# A nanobody interface on a DUF1844 domain-containing protein

The site on this bacterial DUF1844 domain-containing protein posed a problem of mixed chemistry. Small hydroxyl-bearing side chains lined a helix, while the neighbouring loop presented isoleucine and proline. A binder had to cover the nonpolar surface without leaving buried polar groups short of hydrogen bonds.

Target sequence: MNNNELFVTLISSLTSQAWIQLGKIKNPINDTIEKNLEAASISIDMLTMIQDKTKNNLEEYESKLLDQSLSDLKMNFVFEKNKKDVVKEEEKPEEKKKDSKKKESKKK

Starting nanobody (VHH): QLQLVESGGGLVQAGGSMRLSCAASRNVVNDLVGWHRQAPGKQRELVAKIWDAQQFYADSVKGRFTISRDNTKNTVYLQMNSLKVEDTAVYYCAARQVITGRDYWGQGTQVTVSS

This is the structural model for those sequences.
């Protein structure tokens, strides 16, 4: 593999991982949705870091691929995070339940 | 486009071993790659697949078959041990582009297990 091919492979790997973590693609091995927004955020941060470190050093198609991937991922991350926050706010348990759990853990 | 070429098939005695190779025309690091087989008079069935260092095996081959890949050679392997007559089939390599859902298939390699 040449370096351009290696680069596209790396970006595609991180992009696929992020889509799976957003719950937009099933894990291909077990066909399950494994949504994890914290992990998705890290994957998106890695892609953003790569974009910053490769600025002005990419072929046009590489730059376009990375730009489009990040744009799509960031938009969907915000959508999924807002959806989770709304559900969490509507079904949020009492704050005292959380504090009571902490007190009980201490008595152990 | 992705082309897949299987090799390594042939005749083997029951209890023997054989390794199949699937050579891809590009790297398949980001693809779901698998082996399927079709025995005479039967439907094609999944044997094993590999994605992101995770593997899956059909119950009929667990503990006997191992799927692996060498990304430096764009090649996926199926190591088949403790072969049985019922493992006789044409074995196909298949790849799915995860993001697009597009499938690619090889033309198959015959494996014949004799008693």
């Amino acid at each position: 593999m040449n370096n351009n091919e290696l680069f596209v492979t790396l970006i595609s790997s991180l992009t696929s991982q992020a889509w799976i973590q957003l719950g937009k693609i099933k894990n291909p091995i077990n066909d399950t949705i494994e949504k994890n927004l914290e992990a998705a955020s890290i994957s998106i941060d890695m892609l953003t870091m790569i974009q910053d470190k490769t600025k002005n050093n990419l072929e046009e198609y590489e730059s376009k691929l990375l730009d489009q991937s990040l744009s799509d991922l960031k938009m969907n991350f915000v959508f999924e995070k807002n959806k989770k926050d709304v559900v969490k706010e509507e079904e949020k348990p009492e704050e005292k339940k959380k504090d009571s759990k902490k007190k009980e853990s201490k008595k152990k | 486009q992705l082309q897949l070429v299987e090799s390594g098939g042939g005749l083997v005695q029951a209890g023997g071993s054989m390794r199949l190779s699937c050579a891809a025309s590009r790297n398949v690091v980001n693809d779901l790659v698998g082996w399927h087989r079709q025995a005479p008079g039967k439907q094609r069935e999944l044997v094993a697949k590999i994605w992101d260092a995770q593997q899956f095996y059909a119950d009929s081959v667990k503990g006997r078959f191992t799927i692996s890949r060498d990304n430096t050679k764009n090649t996926v392997y199926l190591q088949m041990n403790s072969l049985k007559v019922e493992d006789t089939a044409v074995y196909y390599c298949a790849a799915r582009q995860v993001i697009t859902g597009r499938d690619y298939w090889g033309q198959g390699t015959q494996v014949t297990v004799s008693s």

All structures were computed, so every effect on binding here is a prediction rather than a measurement. Residues are numbered sequentially along each chain, not by an antibody scheme. Each mutant was made from, and compared with, the best design at that point, called the template.

## CDR1 and the target helix

Alanine in place of the binder's Val29 was predicted to weaken binding. The valine had rested against target Thr9, and the mutant could not be placed reliably on the target. A lone methyl group was probably too short to keep that contact.

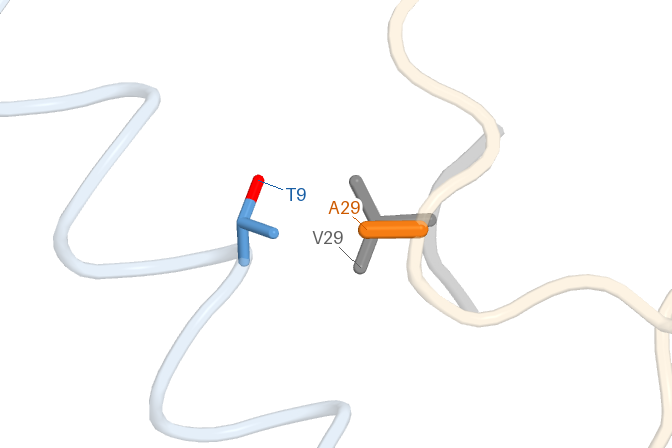
Alanine in place of Val29 near target Thr9, with the old side chain gray, the new one orange and the target blue. The close-ups each come from a single predicted structure, whose polar contacts are dashed; the text follows the consensus of the predictions, so the two can differ.

With histidine in place of the binder's Asn30, modelled affinity went down sharply. The asparagine had hydrogen-bonded to the backbone of target Thr9 and Ser13 while lying against Ser12 and Ser13. No dependable binding geometry emerged for the mutant, suggesting that a ring fitted poorly so close to the helix.

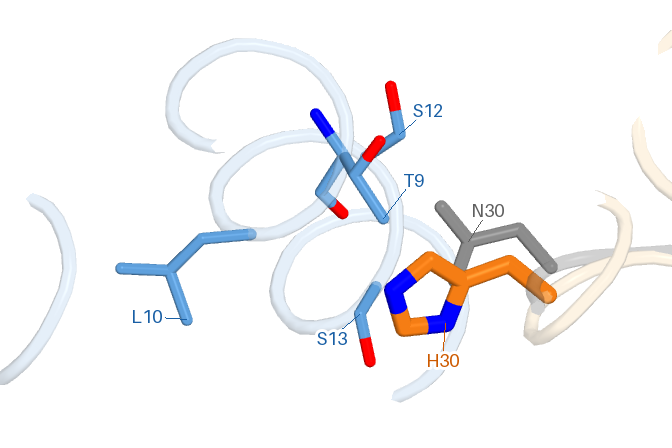
Histidine in place of Asn30, overlaid on the template's pose, with target Thr9, Leu10, Ser12 and Ser13.

## Contacts across the target loop and helix

The mutant with asparagine in place of Lys49 and phenylalanine in place of Ile99 was compared with the template, and its predicted binding was judged far worse. In CDR2, Lys49 had formed a salt bridge with target Asp31, a hydrogen bond to the backbone of target Pro28 and a contact with target Ile29. In CDR3, Ile99 had only grazed target Thr15, Ser16 and Ile25. Asparagine lacks lysine's reach and charge, but the new complex was uncertain and neither swap could be blamed alone.

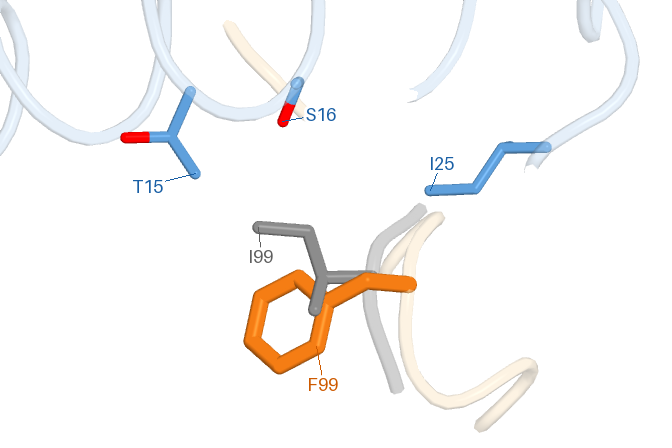
Phenylalanine in place of Ile99, overlaid on the template's pose, with target Thr15, Ser16 and Ile25.

Threonine in place of Val29, together with glycine in place of Trp51, was expected to weaken the complex greatly. The CDR2 tryptophan had spanned target Ile20, Pro28 and Ile29, a nonpolar patch that glycine has no side chain to cover. Threonine also made the partner of target Thr9 more polar. Either change may have contributed, and the mutant's placement was unresolved.

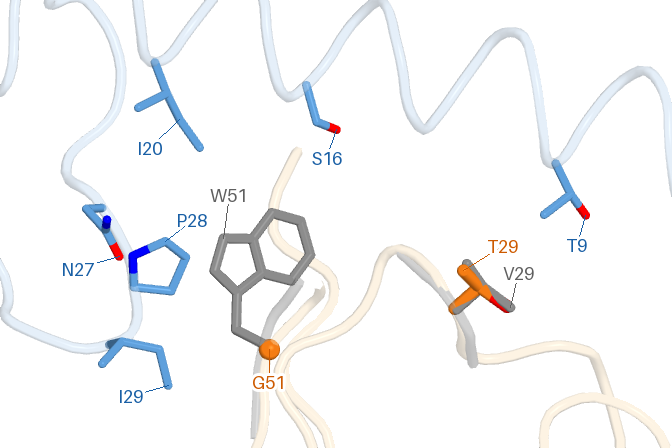
Glycine in place of Trp51 and threonine in place of Val29, overlaid on the template's pose, with target Thr9, Ile20, Pro28 and Ile29.

In predicted binding, the mutant with arginine in place of the binder's Asn27 was impaired. This CDR1 asparagine had touched target Met1 and hydrogen-bonded to Thr9. Arginine gave no trustworthy arrangement, perhaps because its long side chain overshot a partner suited to a short amide.

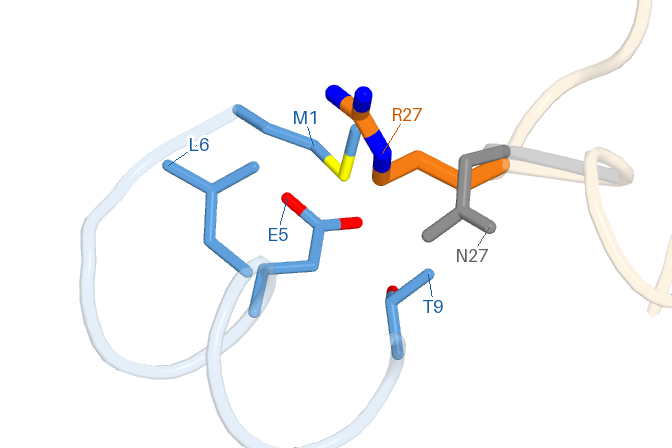
Arginine in place of Asn27, overlaid on the template's pose, with target Met1, Glu5, Leu6 and Thr9.

Given valine in place of Leu32 and arginine in place of Gln54, the mutant was expected to fall short of the template. Leu32 in CDR1 had leaned on target Pro28, and Gln54 in CDR2 on target Ile29. Shortening one side chain and adding charge to the other may have loosened the hold on the loop, though the new contacts could not be established.

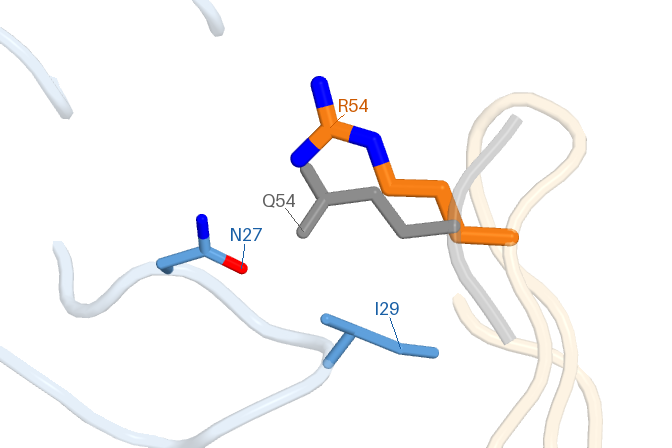
Arginine in place of Gln54, beside the target's Asn27 and Ile29.

Isoleucine in place of the binder's Asn27 was predicted to weaken binding severely. Its side chain cannot replace the hydrogen bond to target Thr9, and no convincing complex was obtained. Taken with the arginine result, this suggested a preference for a compact polar group here.

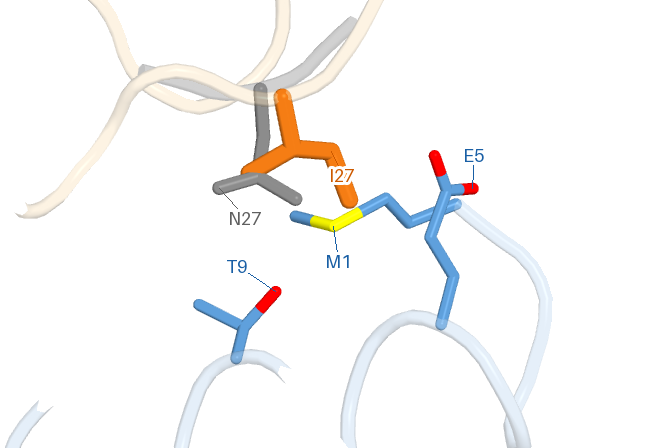
Isoleucine in place of Asn27, overlaid on the template's pose, with target Met1, Glu5 and Thr9.

## The CDR3 contact patch

With leucine in place of the binder's Val98, computed affinity fell steeply. Valine had sat against target Ile25 and Pro28, whereas the mutant had no well-defined position. Both residues are nonpolar, so leucine's extra length or different branching was the likely cause.

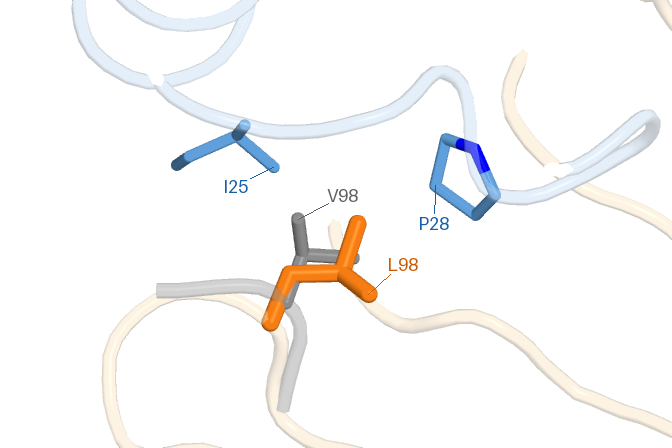
Leucine in place of Val98, overlaid on the template's pose, with target Ile25 and Pro28.

Set against the template, the mutant with leucine in place of Ile99 was judged far better in predicted binding. Isoleucine had merely brushed target Thr15, Ser16 and Ile25, but leucine settled onto the helix at Ser12, Thr15 and Ser16. The two are isomers, and moving the branch one carbon farther from the backbone apparently improved the fit against these small residues. This mutant became the template.

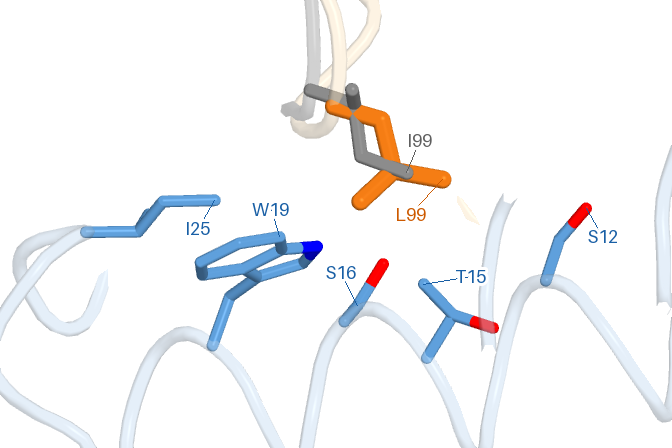
Leucine in place of Ile99, with target Ser12, Thr15, Ser16, Trp19 and Ile25.

## CDR2 and the flanking binder loops

Tryptophan in place of Leu32 and threonine in place of Trp51 were expected to leave the complex much weaker. Both original residues had met target Pro28, with Trp51 also covering target Ile20 and Ile29. The mutant could not be positioned with confidence. An indole ring added in CDR1 seemingly did not make up for the one removed from CDR2.

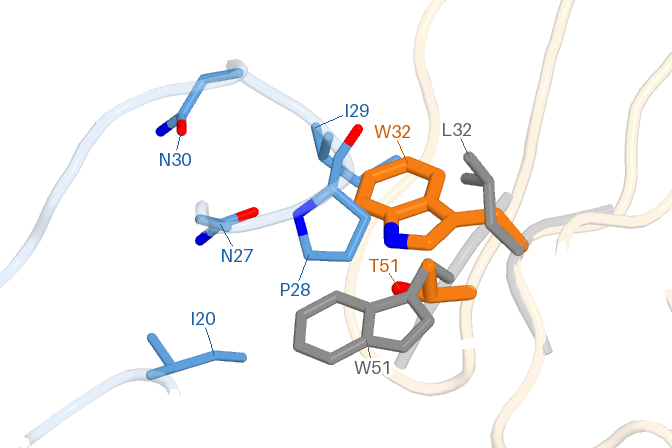
Threonine in place of Trp51 and tryptophan in place of Leu32, overlaid on the template's pose, with target Ile20, Pro28 and Ile29.

Modelled binding was badly impaired in the mutant with leucine in place of Gln54 and alanine in place of Phe56. Leucine kept the glutamine's contact with target Ile29, which position 56 of CDR2 only skimmed before and after. Elsewhere, the binder's Leu99 gained a contact with target Trp19 and lost one with Ser12. These modest shifts did not explain so large a loss.

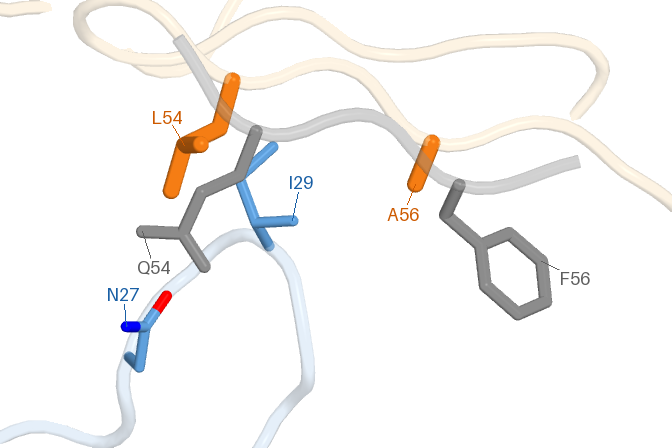
Leucine in place of Gln54 and alanine in place of Phe56, beside the target's Asn27 and Ile29.

Given tyrosine in place of Val29 and isoleucine in place of Trp51, the mutant was expected to bind far less well than the template. Its geometry remained unsettled. Tyrosine may have crowded target Thr9, and isoleucine may have been too small for the patch formed by target Ile20, Pro28 and Ile29. Every mutant lacking Trp51 had fared badly, although each carried a second swap.

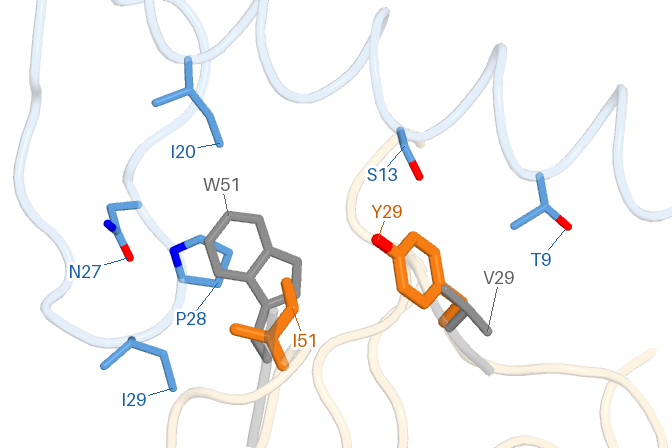
Isoleucine in place of Trp51 and tyrosine in place of Val29, overlaid on the template's pose, with target Thr9, Ile20, Pro28 and Ile29.

Leucine in place of Gln54, this time with glycine in place of Phe56, greatly weakened predicted binding. The template met target Ile29 through Gln54 and marginally through Phe56, while the mutant yielded no reliable complex. The phenyl ring might have supported the shape of CDR2, but both mutants that removed it also carried Leu54, so the effects could not be separated.

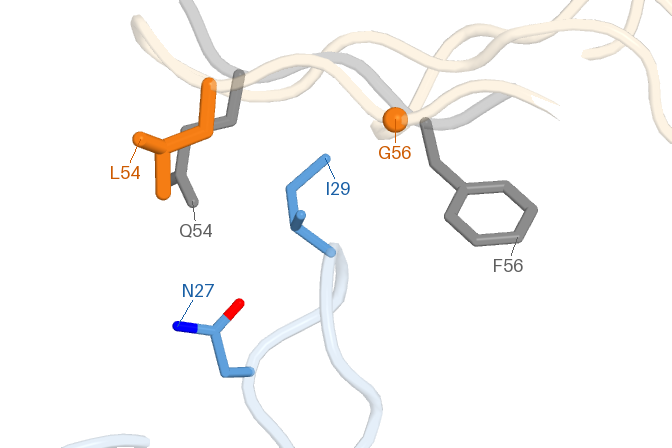
Leucine in place of Gln54 and glycine in place of Phe56, beside the target's Asn27 and Ile29.

## The helix face and the interface rim

With phenylalanine in place of the binder's Leu99, predicted affinity dropped a long way. Leucine had fitted against target Ser12, Thr15 and Ser16, and no secure placement was found with the ring. As with isoleucine, shape seemed to matter more here than nonpolar character alone.

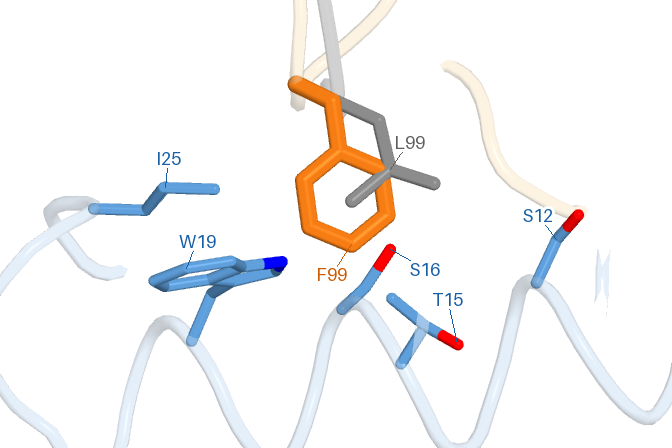
Phenylalanine in place of Leu99, overlaid on the template's pose, with target Ser12, Thr15, Ser16, Trp19 and Ile25.

The mutant with threonine in place of Gln55 and aspartate in place of Gln97 was weighed against the template, and its computed binding was judged better. Position 55 in CDR2 scarcely reached target Ile29 with either side chain, and position 97 in CDR3 had no lasting target contact in either form. The binder's Val98 even lost its contact with target Pro28, so the contacts did not account for the gain. Both swaps were carried forward.

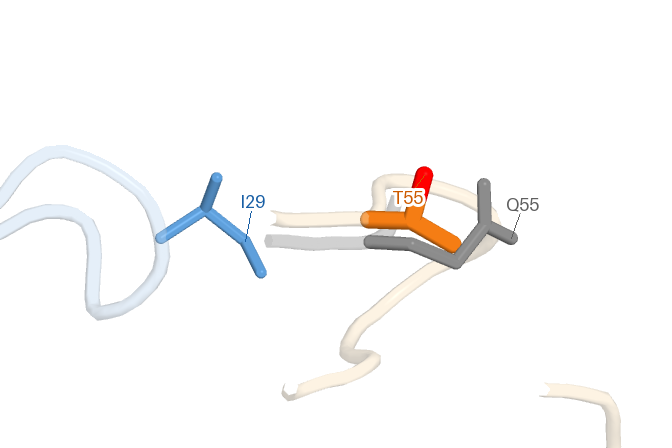
Threonine in place of Gln55, beside target Ile29.

Phenylalanine in place of the binder's Asn30, with isoleucine in place of Leu99, was expected to weaken the complex severely. In this template Asn30 hydrogen-bonded to the backbone of target Thr9 and lay against Ser12 and Ser13, while Leu99 covered target Ser12, Thr15 and Ser16. The mutant's contacts were indeterminate. Both swaps plausibly hurt, since a ring at position 30 and isoleucine at position 99 had each compared poorly before.

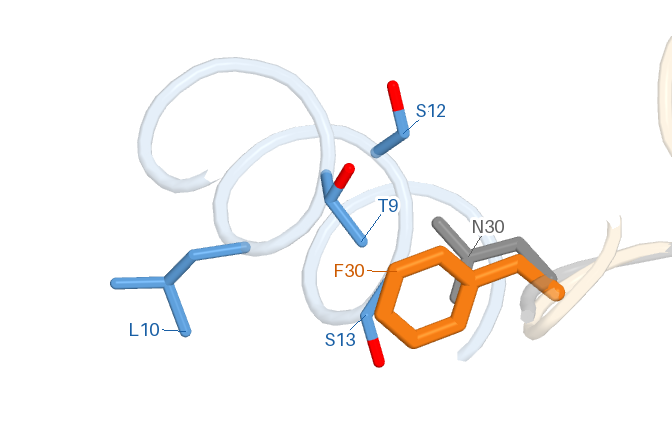
Phenylalanine in place of Asn30, overlaid on the template's pose, with target Thr9, Leu10, Ser12 and Ser13.

In modelled binding, the mutant with isoleucine in place of Val29 and lysine in place of Asp52 was improved. Isoleucine preserved the contact with target Thr9. In CDR2, the aspartate had lacked a consistent partner, whereas the longer lysine donated a hydrogen bond to target Ser13. That bond was a plausible contributor, though neither swap was tested alone. Both entered the template.

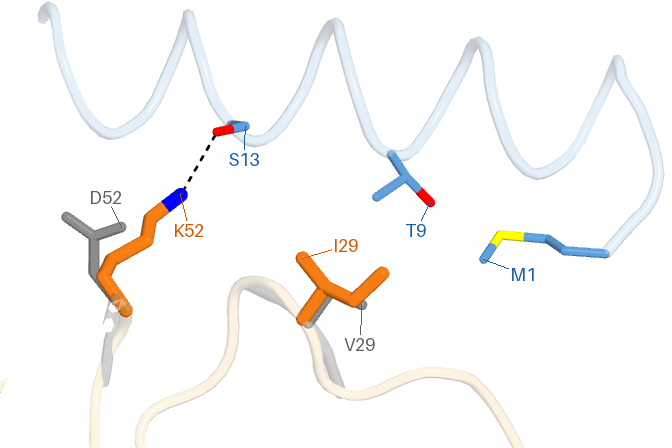
Isoleucine in place of Val29 and lysine in place of Asp52, with target Met1, Thr9 and Ser13.

Given glycine in place of Ile50, the mutant was expected to roughly equal the template in binding. This CDR2 position made only glancing contact with target Ile29 either way, so its side chain probably added little to the interface. The swap was not kept.

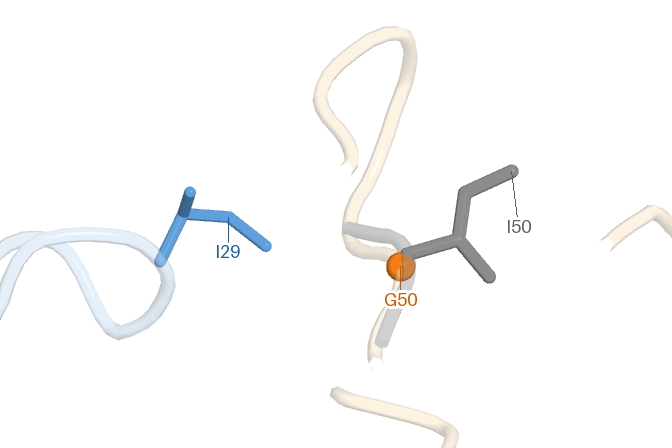
Glycine in place of Ile50, beside target Ile29.

Serine in place of the binder's Asn30 was predicted to weaken binding. Serine retained the hydrogen bond to the backbone of target Thr9 and the contact with Ser13, but no longer lay against Ser12. Keeping part of the asparagine's role may explain why it cost less than histidine had. The template stayed as it was.

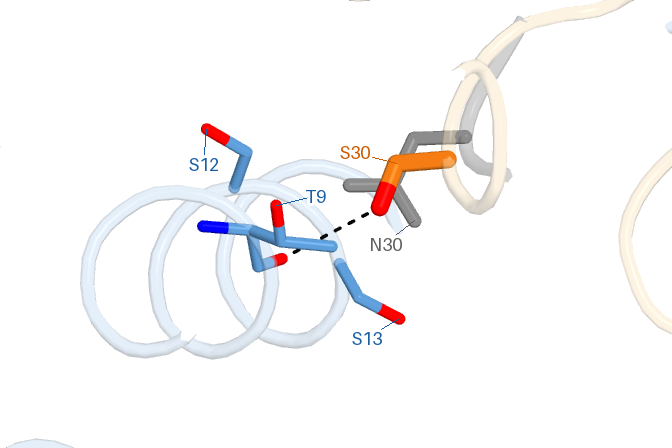
Serine in place of Asn30, with target Thr9, Ser12 and Ser13.

## The whole interface

Best design overall: QLQLVESGGGLVQAGGSMRLSCAASRNVINDLVGWHRQAPGKQRELVAKIWKAQTFYADSVKGRFTISRDNTKNTVYLQMNSLKVEDTAVYYCAARDVLTGRDYWGQGTQVTVSS

This nanobody differed from the start by carrying Ile29, Lys52, Thr55, Asp97 and Leu99. Its predicted binding was far better, and its interface was modelled with confidence.

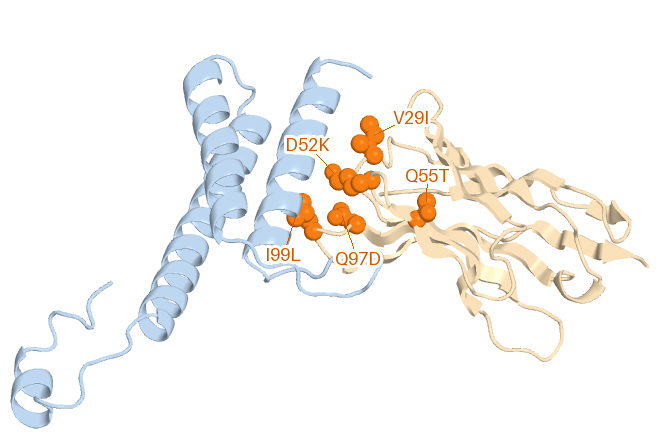
The final complex, with the target pale blue, the binder pale orange and the side chains that differ from the start as orange spheres.

Along the target helix, the predictions favored closely fitted aliphatic side chains interspersed with hydrogen-bonding ones. The clearest preference was for leucine at binder position 99, against target Ser12, Thr15 and Ser16. Short amides suited binder positions 27 and 30, the first bonding to target Glu5 and Thr9 in the final model and the second to the Thr9 backbone. The binder's Ile29 and Lys52 were favored as a pair, meeting target Thr9 and Ser13 respectively.

Toward the target loop, the predictions favored a compact valine at binder position 98, against target Ile25. Evidence from paired swaps also supported keeping the broad ring of Trp51 over target Ile20, Pro28 and Ile29, along with the binder's Leu32, Lys49, Gln54 and Phe56. In the final model Gln54 hydrogen-bonded to target Asn27, and Lys49 still bonded to the backbone of target Pro28, though without its initial salt bridge.

The changes to avoid, on these predictions, were rings at binder positions 30 and 99, a long charged or purely nonpolar residue at 27, alanine at 29, extra length at 98, and combinations that stripped Trp51 or Phe56 from CDR2.